Biochemist: What is the target, and where does the binder sit?

Structural biologist: It is protein ROT1 from Ustilaginomycotina fungi, possibly just one domain. A 70-residue minibinder pairs its first strand with a strand near the target's C-terminus, supported by its second strand and second helix. All structures and binding outcomes here are computed, and none has been measured.

Biochemist: The target sequence is: MLRLASLLLAAASLLASVSAQTQYGIGMPNNVTSLAGTWSTGAGHVLTGLNFYDPVNNSFIYPKTAGQSYSFTDDGYWEQALYLYNTNPAKPNCVSAQLIWQHGTYLLNSNNTLTLNIFKGDGRQQISDRCAENSNYIQSYDQVENMNGFVIHLDTHYNSPAYSLQLYEFDGSLKPLMFQRFNPPQMLPTQPLHEEIIGELNSS

The starting binder is: GRYIRVRFSREEAKNILLDLADKYGFTKKDYKTNEERTPEGKIDYFIVFFPDVDRERFYRMWREYEELAQ

Modelled complex:
Amino acid sequence: MLRLASLLLAAASLLASVSAQTQYGIGMPNNVTSLAGTWSTGAGHVLTGLNFYDPVNNSFIYPKTAGQSYSFTDDGYWEQALYLYNTNPAKPNCVSAQLIWQHGTYLLNSNNTLTLNIFKGDGRQQISDRCAENSNYIQSYDQVENMNGFVIHLDTHYNSPAYSLQLYEFDGSLKPLMFQRFNPPQMLPTQPLHEEIIGELNSS
Amino acid sequence: GRYIRVRFSREEAKNILLDLADKYGFTKKDYKTNEERTPEGKIDYFIVFFPDVDRERFYRMWREYEELAQ
Repeated sequence: MLRLASLLLAAASLLASVSAQTQYGIGMPNNVTSLAGTWSTGAGHVLTGLNFYDPVNNSFIYPKTAGQSYSFTDDGYWEQALYLYNTNPAKPNCVSAQLIWQHGTYLLNSNNTLTLNIFKGDGRQQISDRCAENSNYIQSYDQVENMNGFVIHLDTHYNSPAYSLQLYEFDGSLKPLMFQRFNPPQMLPTQPLHEEIIGELNSS
Repeated sequence: GRYIRVRFSREEAKNILLDLADKYGFTKKDYKTNEERTPEGKIDYFIVFFPDVDRERFYRMWREYEELAQ
């Protein structure tokens, strides 16, 4: 009932932002009207929230295996947890790992695309490389993500019913399929984490 | 609450604020330090004060820090 009124208001807002010309037919095959939840690949070893990024110590907790996780709230917040290995075929002992955490607000556009905006200054990545002089360092990570579409289905995961989420990258390529692990989502606070002050004084 | 995260491009500036933190009675229960690499490959230095610190005392310390850097 209220969702019909919300859709009309969202449509009015989206008219102001519909400069992108990506068209999906009625191909919103989603009978599910909400992205809400925590979604993850594989066996669910990468998850947003409690066990991935520690903002108190500015540190990551390594998952058992590589993968990705996204969490979304109904009121427009998102969080990302990503763990990748990178290999060098020319030097097979030179394995690098990348961990990424970021969060922010999201907008579901009328053409079934997603804009994932970030809270600047909160996102982090950790890069490690067994062959690099500088390894295991933390950097800021500030990357707006644009998804060219999404599909949610009721599927089977480990012989149980589970919702799946297929995200499409900006170029239309498929991200790895994810499955809903939690709803409500498990994630860090949805508001900006830090008040940042510049400690370098440029007084003359 | 929110963390107060102070960013420095030079370690000397961070150390000045650390000395002031000691003067104003802040301890390792109130803050942590860390380092991050900038996109250009340089090191940024941080003092991150926990959300429950005394904000009035922090800003008194901060005012003195600003005067020292004059």

The first step is Y65F. In the binder's second helix, Tyr65 touches target Gly199 and Leu201 and hydrogen-bonds to the Gly199 backbone. Is affinity gained or lost?

Structural biologist: Neither; predicted affinity is conserved. Phenylalanine keeps only the Gly199 packing, so the hydroxyl seems dispensable. Only improvements carry forward, so the start remains the best design so far.

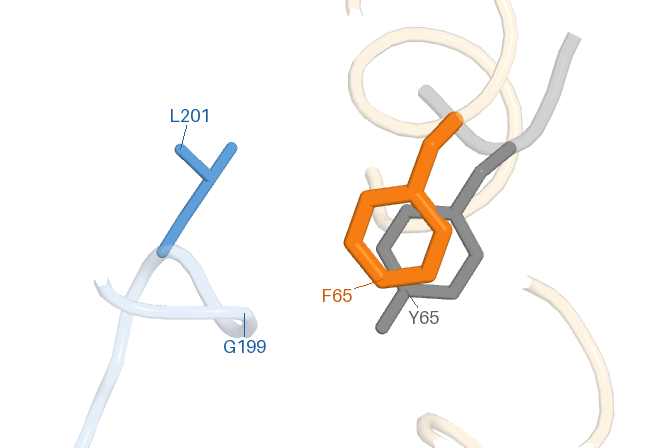
Y65F beside target Gly199 and Leu201, with the old side chain gray, the new one orange and target residues blue. Throughout, dashed lines are the polar contacts of just the one model drawn; the discussion ignores those that don't recur across predictions.

Biochemist: Next come R10K and L17F. Arg10 forms a salt bridge with target Glu200, while Leu17, in the first helix, has no steady target contact. Does binding go up, down or stay flat?

Structural biologist: Down, in the prediction. No reliable pose emerges, and this step cannot separate the two mutations.

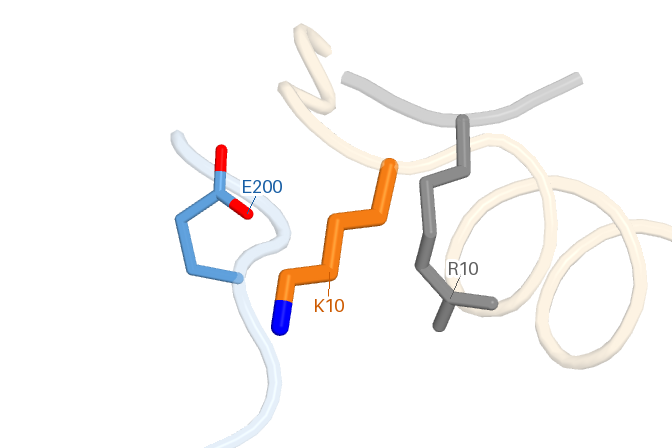
R10K beside target Glu200.

Biochemist: Arg5, in the first strand, pairs its backbone with target Glu195 and Ile197, touches His194 and lies near the like-charged Arg124. Any penalty from R5H?

Structural biologist: Yes, a predicted penalty. The pose is uncertain, but arginine's reach may matter more than the nearby repulsion.

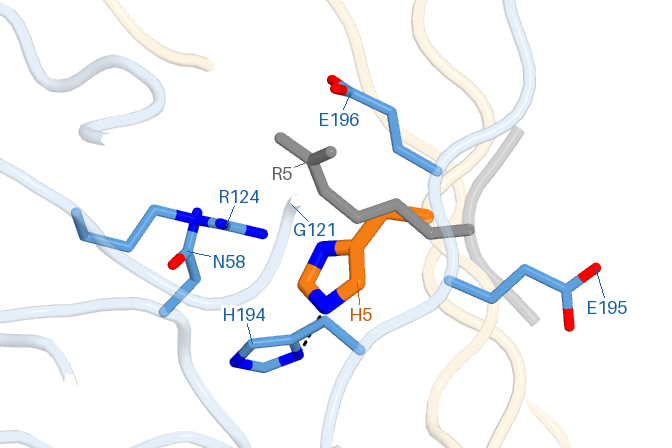
R5H among target Arg124, His194, Glu195 and Glu196.

Biochemist: Glu36, in the second strand, hydrogen-bonds to target Asn58 and forms a salt bridge with Arg124. Does E36H enhance affinity?

Structural biologist: No, computed affinity is comparable. Histidine rests against target Asn58 and bonds to the backbone of target Asn57, perhaps offsetting the lost bridge.

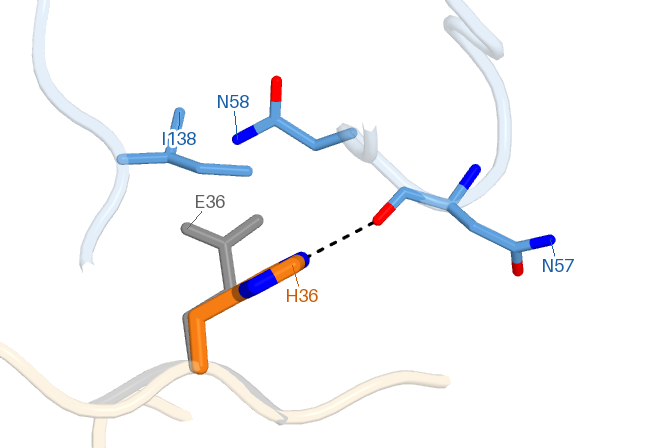
E36H near target Asn57, Asn58 and Ile138, with the old binder laid onto the new pose.

Biochemist: F8Y and Y65T change two rings that both contact target Gly199. Does the pair gain or lose affinity?

Structural biologist: It is predicted to lose a great deal, with no dependable pose. Removing the ring at 65 or adding a hydroxyl at 8 could disturb that packing.

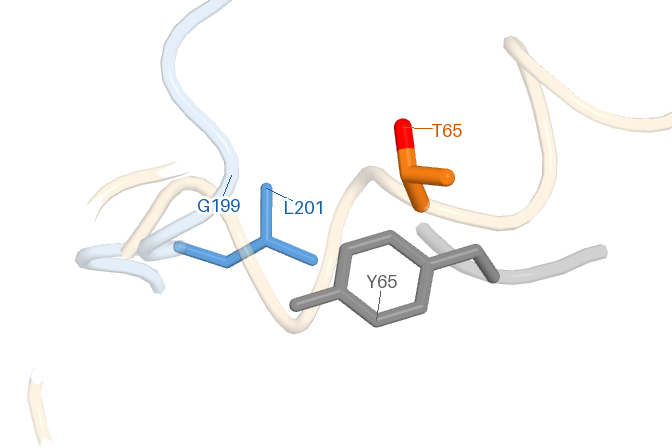
Y65T near target Gly199 and Leu201, with the variant laid onto the earlier pose.

Biochemist: R5K changes the arginine against target His194, and E66R a second-helix glutamate against target Leu201. Up, down or flat?

Structural biologist: Down, as modelled, and the binder cannot be placed reliably. Positive charge alone may not suffice at position 5, but E66R could equally be responsible.

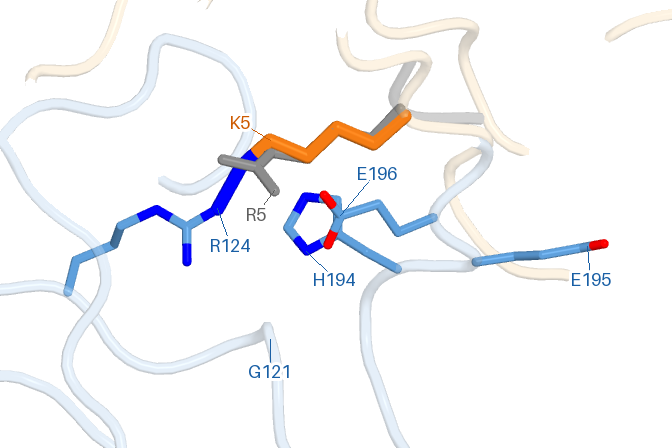
R5K among target Arg124, His194, Glu195 and Glu196.

Biochemist: R10K returns at the bridge to target Glu200, now with M61A, at a second-helix position without steady target contact. Any penalty?

Structural biologist: None predicted, and no bonus either. Lys10 lets go of Glu200, while binder Val6 gains contact with target Ile197. This casts suspicion on L17F earlier, unless M61A compensates here.

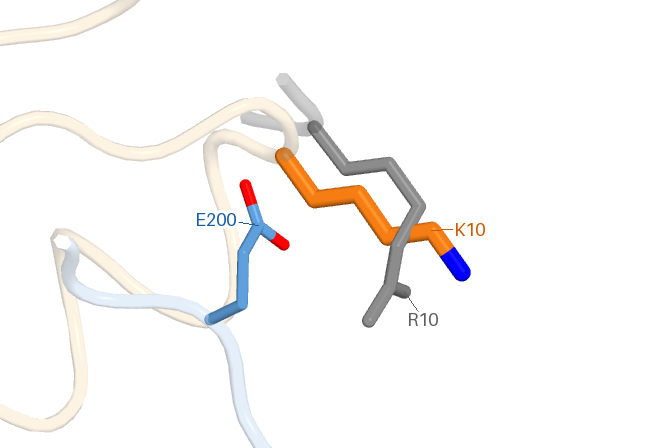
R10K beside target Glu200.

Biochemist: Loop residue Arg2 touches target His194 and Glu195 and bonds to the His194 backbone. Does R2K enhance affinity?

Structural biologist: No, it is predicted to be comparable. Lysine retains just the His194 packing, so that hydrogen bond appears expendable.

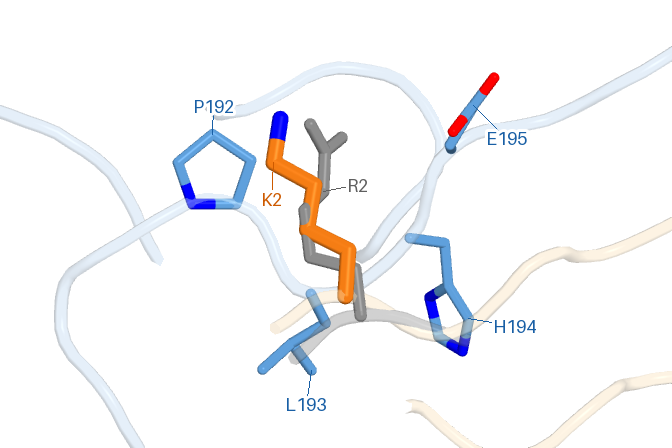
R2K alongside target Pro192, Leu193, His194 and Glu195.

Biochemist: R10N removes the charge that pairs with target Glu200. Is affinity gained or lost?

Structural biologist: Neither, by computation. Asparagine only grazes Glu200, suggesting the salt bridge adds little.

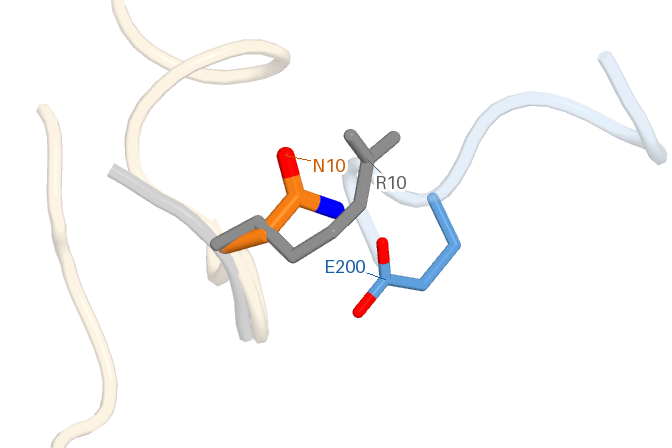
R10N beside target Glu200.

Biochemist: Now V6Y with E66M. First-strand Val6 brushes target Ile197 and Gly199, and Glu66 meets target Leu201. Which way does binding go?

Structural biologist: Far down in the prediction, with no trustworthy pose. Tyrosine may crowd the paired strands, though both variants that replace Glu66 fare worse, so the cause stays open.

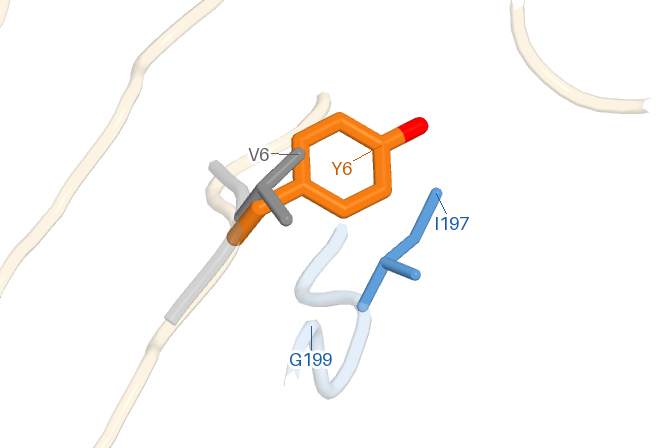
V6Y near target Ile197 and Gly199, with the variant laid onto the earlier pose.

Biochemist: Any penalty from I4V, R5H and R55Y together? Ile4 touches target Ile197, Arg5 touches target His194, and second-helix Arg55 forms a salt bridge with target Glu195.

Structural biologist: Yes, a penalty is expected, and the pose is unresolved. R5H is unfavorable alone, so the other two cannot be judged.

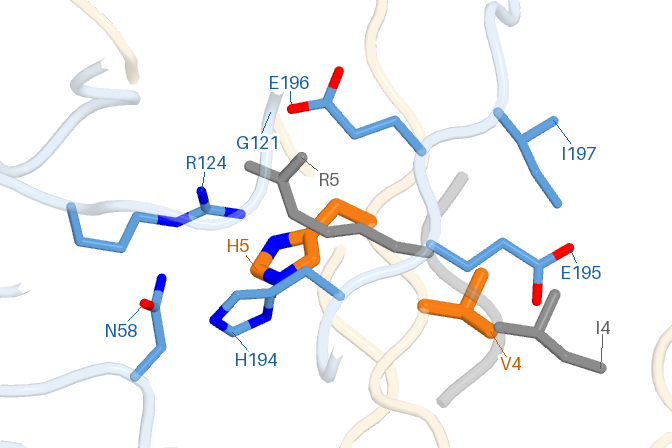
R5H and I4V near target His194, Glu195, Glu196 and Ile197.

Biochemist: Second-strand Arg37 lies against target Tyr137 and pairs its backbone with Ile138. Does R37W enhance affinity?

Structural biologist: No, modelled affinity is comparable. Tryptophan keeps both contacts and also reaches target Asn134. The backbone pairing probably accommodates either side chain.

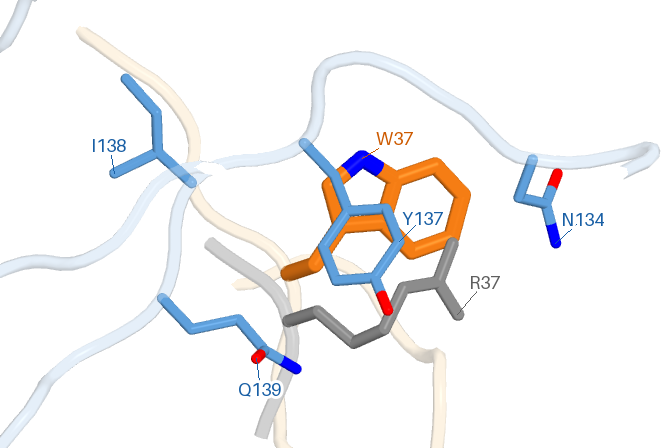
R37W among target Asn134, Tyr137, Ile138 and Gln139.

Biochemist: What about A13R with M61A? First-helix Ala13 skims target Glu200, and Met61 has no steady target partner. Gain or loss?

Structural biologist: A predicted gain in affinity, making this the best design so far. Arg13 still only skims Glu200, but binder Val6 settles against target Ile197, as in the earlier M61A variant. Subtle repacking may help, though neither mutation is isolated.

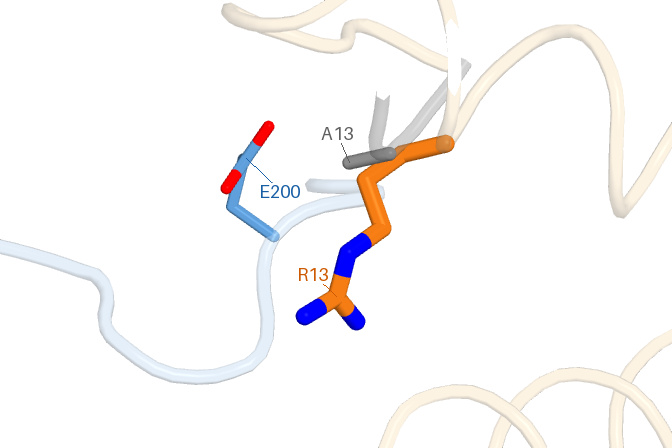
A13R beside target Glu200.

Biochemist: Onto that design go P39K, V53I and Y65F. In the loops, Pro39 grazes target Gln139 and Val53 has no steady target contact; Tyr65 bonds to target Gly199. Up, down or flat?

Structural biologist: Up, as computed, and all three carry forward. Lys39 lies against target Tyr137 and its backbone bonds to Asn134, while Phe65 stays on target Gly199 and Ile53 remains off the interface. Replacing proline may free the loop to fit, but the credit is uncertain.

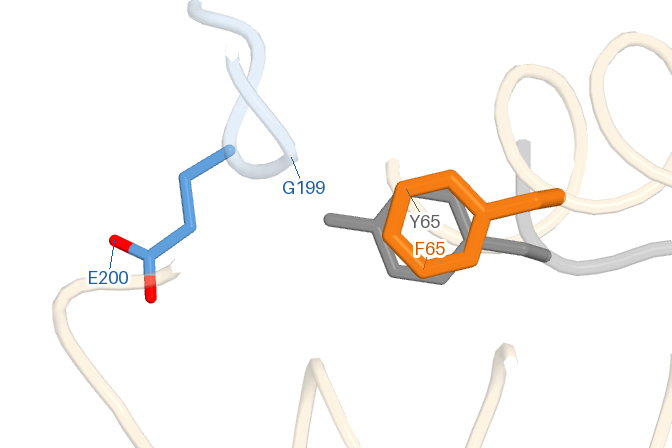
Y65F beside target Gly199 and Glu200.

Biochemist: Next are R7K, R13V and E40K. Arg7 pairs its backbone with target Ile197 and Gly199, Arg13 now rests on target Glu200, and loop residue Glu40 brushes target Asn134. Any penalty?

Structural biologist: Yes, a large predicted one. Lys7 keeps the pairing, Val13 meets target Leu201, and Lys40 has no steady partner. Binder Tyr3 and Ile4 lose some packing while other contacts appear, suggesting a shifted fit that no single mutation clearly explains.

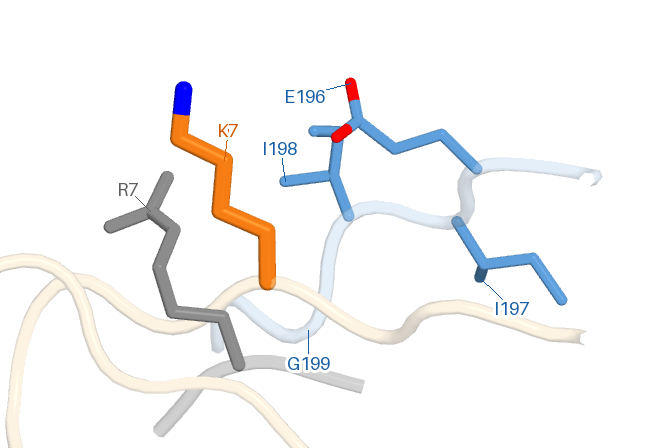
R7K alongside target Glu196, Ile197, Ile198 and Gly199.

Biochemist: Phe46, in the binder's third strand, makes no steady target contact. Does F46V enhance affinity over the best design so far?

Structural biologist: Yes, predicted affinity is enhanced, and the mutation is kept. Val46 also stays off the interface, yet binder Arg5 gains a bond to the backbone of target Pro55, and Arg7 regains a salt bridge with target Glu196. The smaller side chain may let the binder's sheet settle differently.

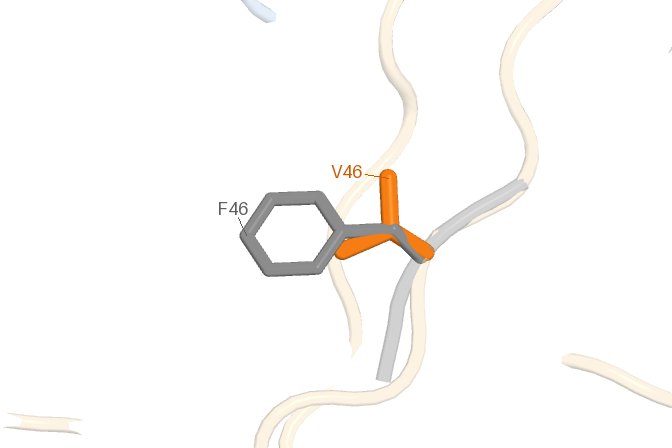
F46V, with no target residue close enough to be drawn.

Biochemist: Second-helix Tyr59 hydrogen-bonds to target Glu195. Does Y59R gain or lose affinity?

Structural biologist: It loses heavily in the prediction. Despite its complementary charge, Arg59 finds no steady target contact, and several first-strand contacts disappear. Tyrosine's shape and hydroxyl placement probably matter more than charge.

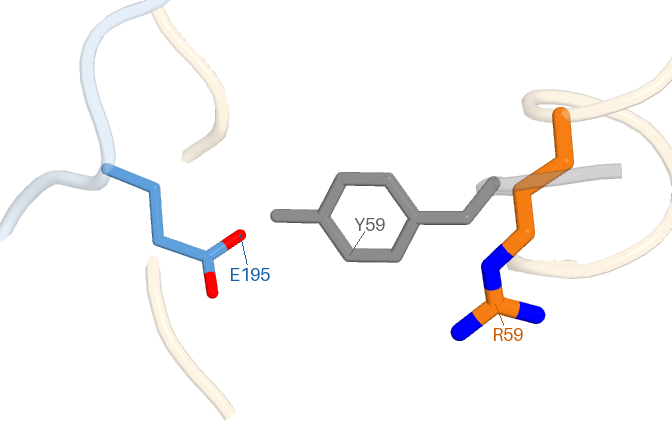
Y59R beside target Glu195.

Biochemist: Which design is best overall?

Structural biologist: The one carrying A13R, P39K, F46V, V53I, M61A and Y65F, predicted to bind far better than the start, with a confidently modelled interface. Its sequence is: GRYIRVRFSREERKNILLDLADKYGFTKKDYKTNEERTKEGKIDYVIVFFPDIDRERFYRAWREFEELAQ

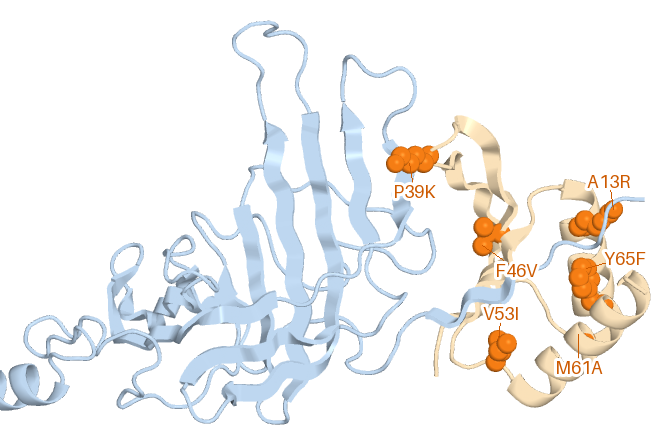
The final complex, with the target pale blue, the binder pale orange and side chains that differ from the start as orange spheres.

Biochemist: So what does this target want from a binder?

Structural biologist: The predictions favor a strand whose Tyr3, Arg5 and Arg7 pair through their backbones with the target from Leu193 to Gly199. Nonpolar side chains flank it: binder Ile4, Val6, Phe58 and Trp62 surround target Ile197, and rings at 8 and 65 cover target Gly199. The target's acids get polar partners, with binder Arg55 and Tyr59 at Glu195, and Arg5 and Arg7 at Glu196.

They also favor valine over phenylalanine at binder position 46, away from the interface, and tolerate the single mutations tried at 2, 10, 36 and 37. They argue against histidine at 5 and arginine at 59. Less certainly, since these came in combinations, they discourage bulk at 6, losing the ring at 65 and replacing Glu66.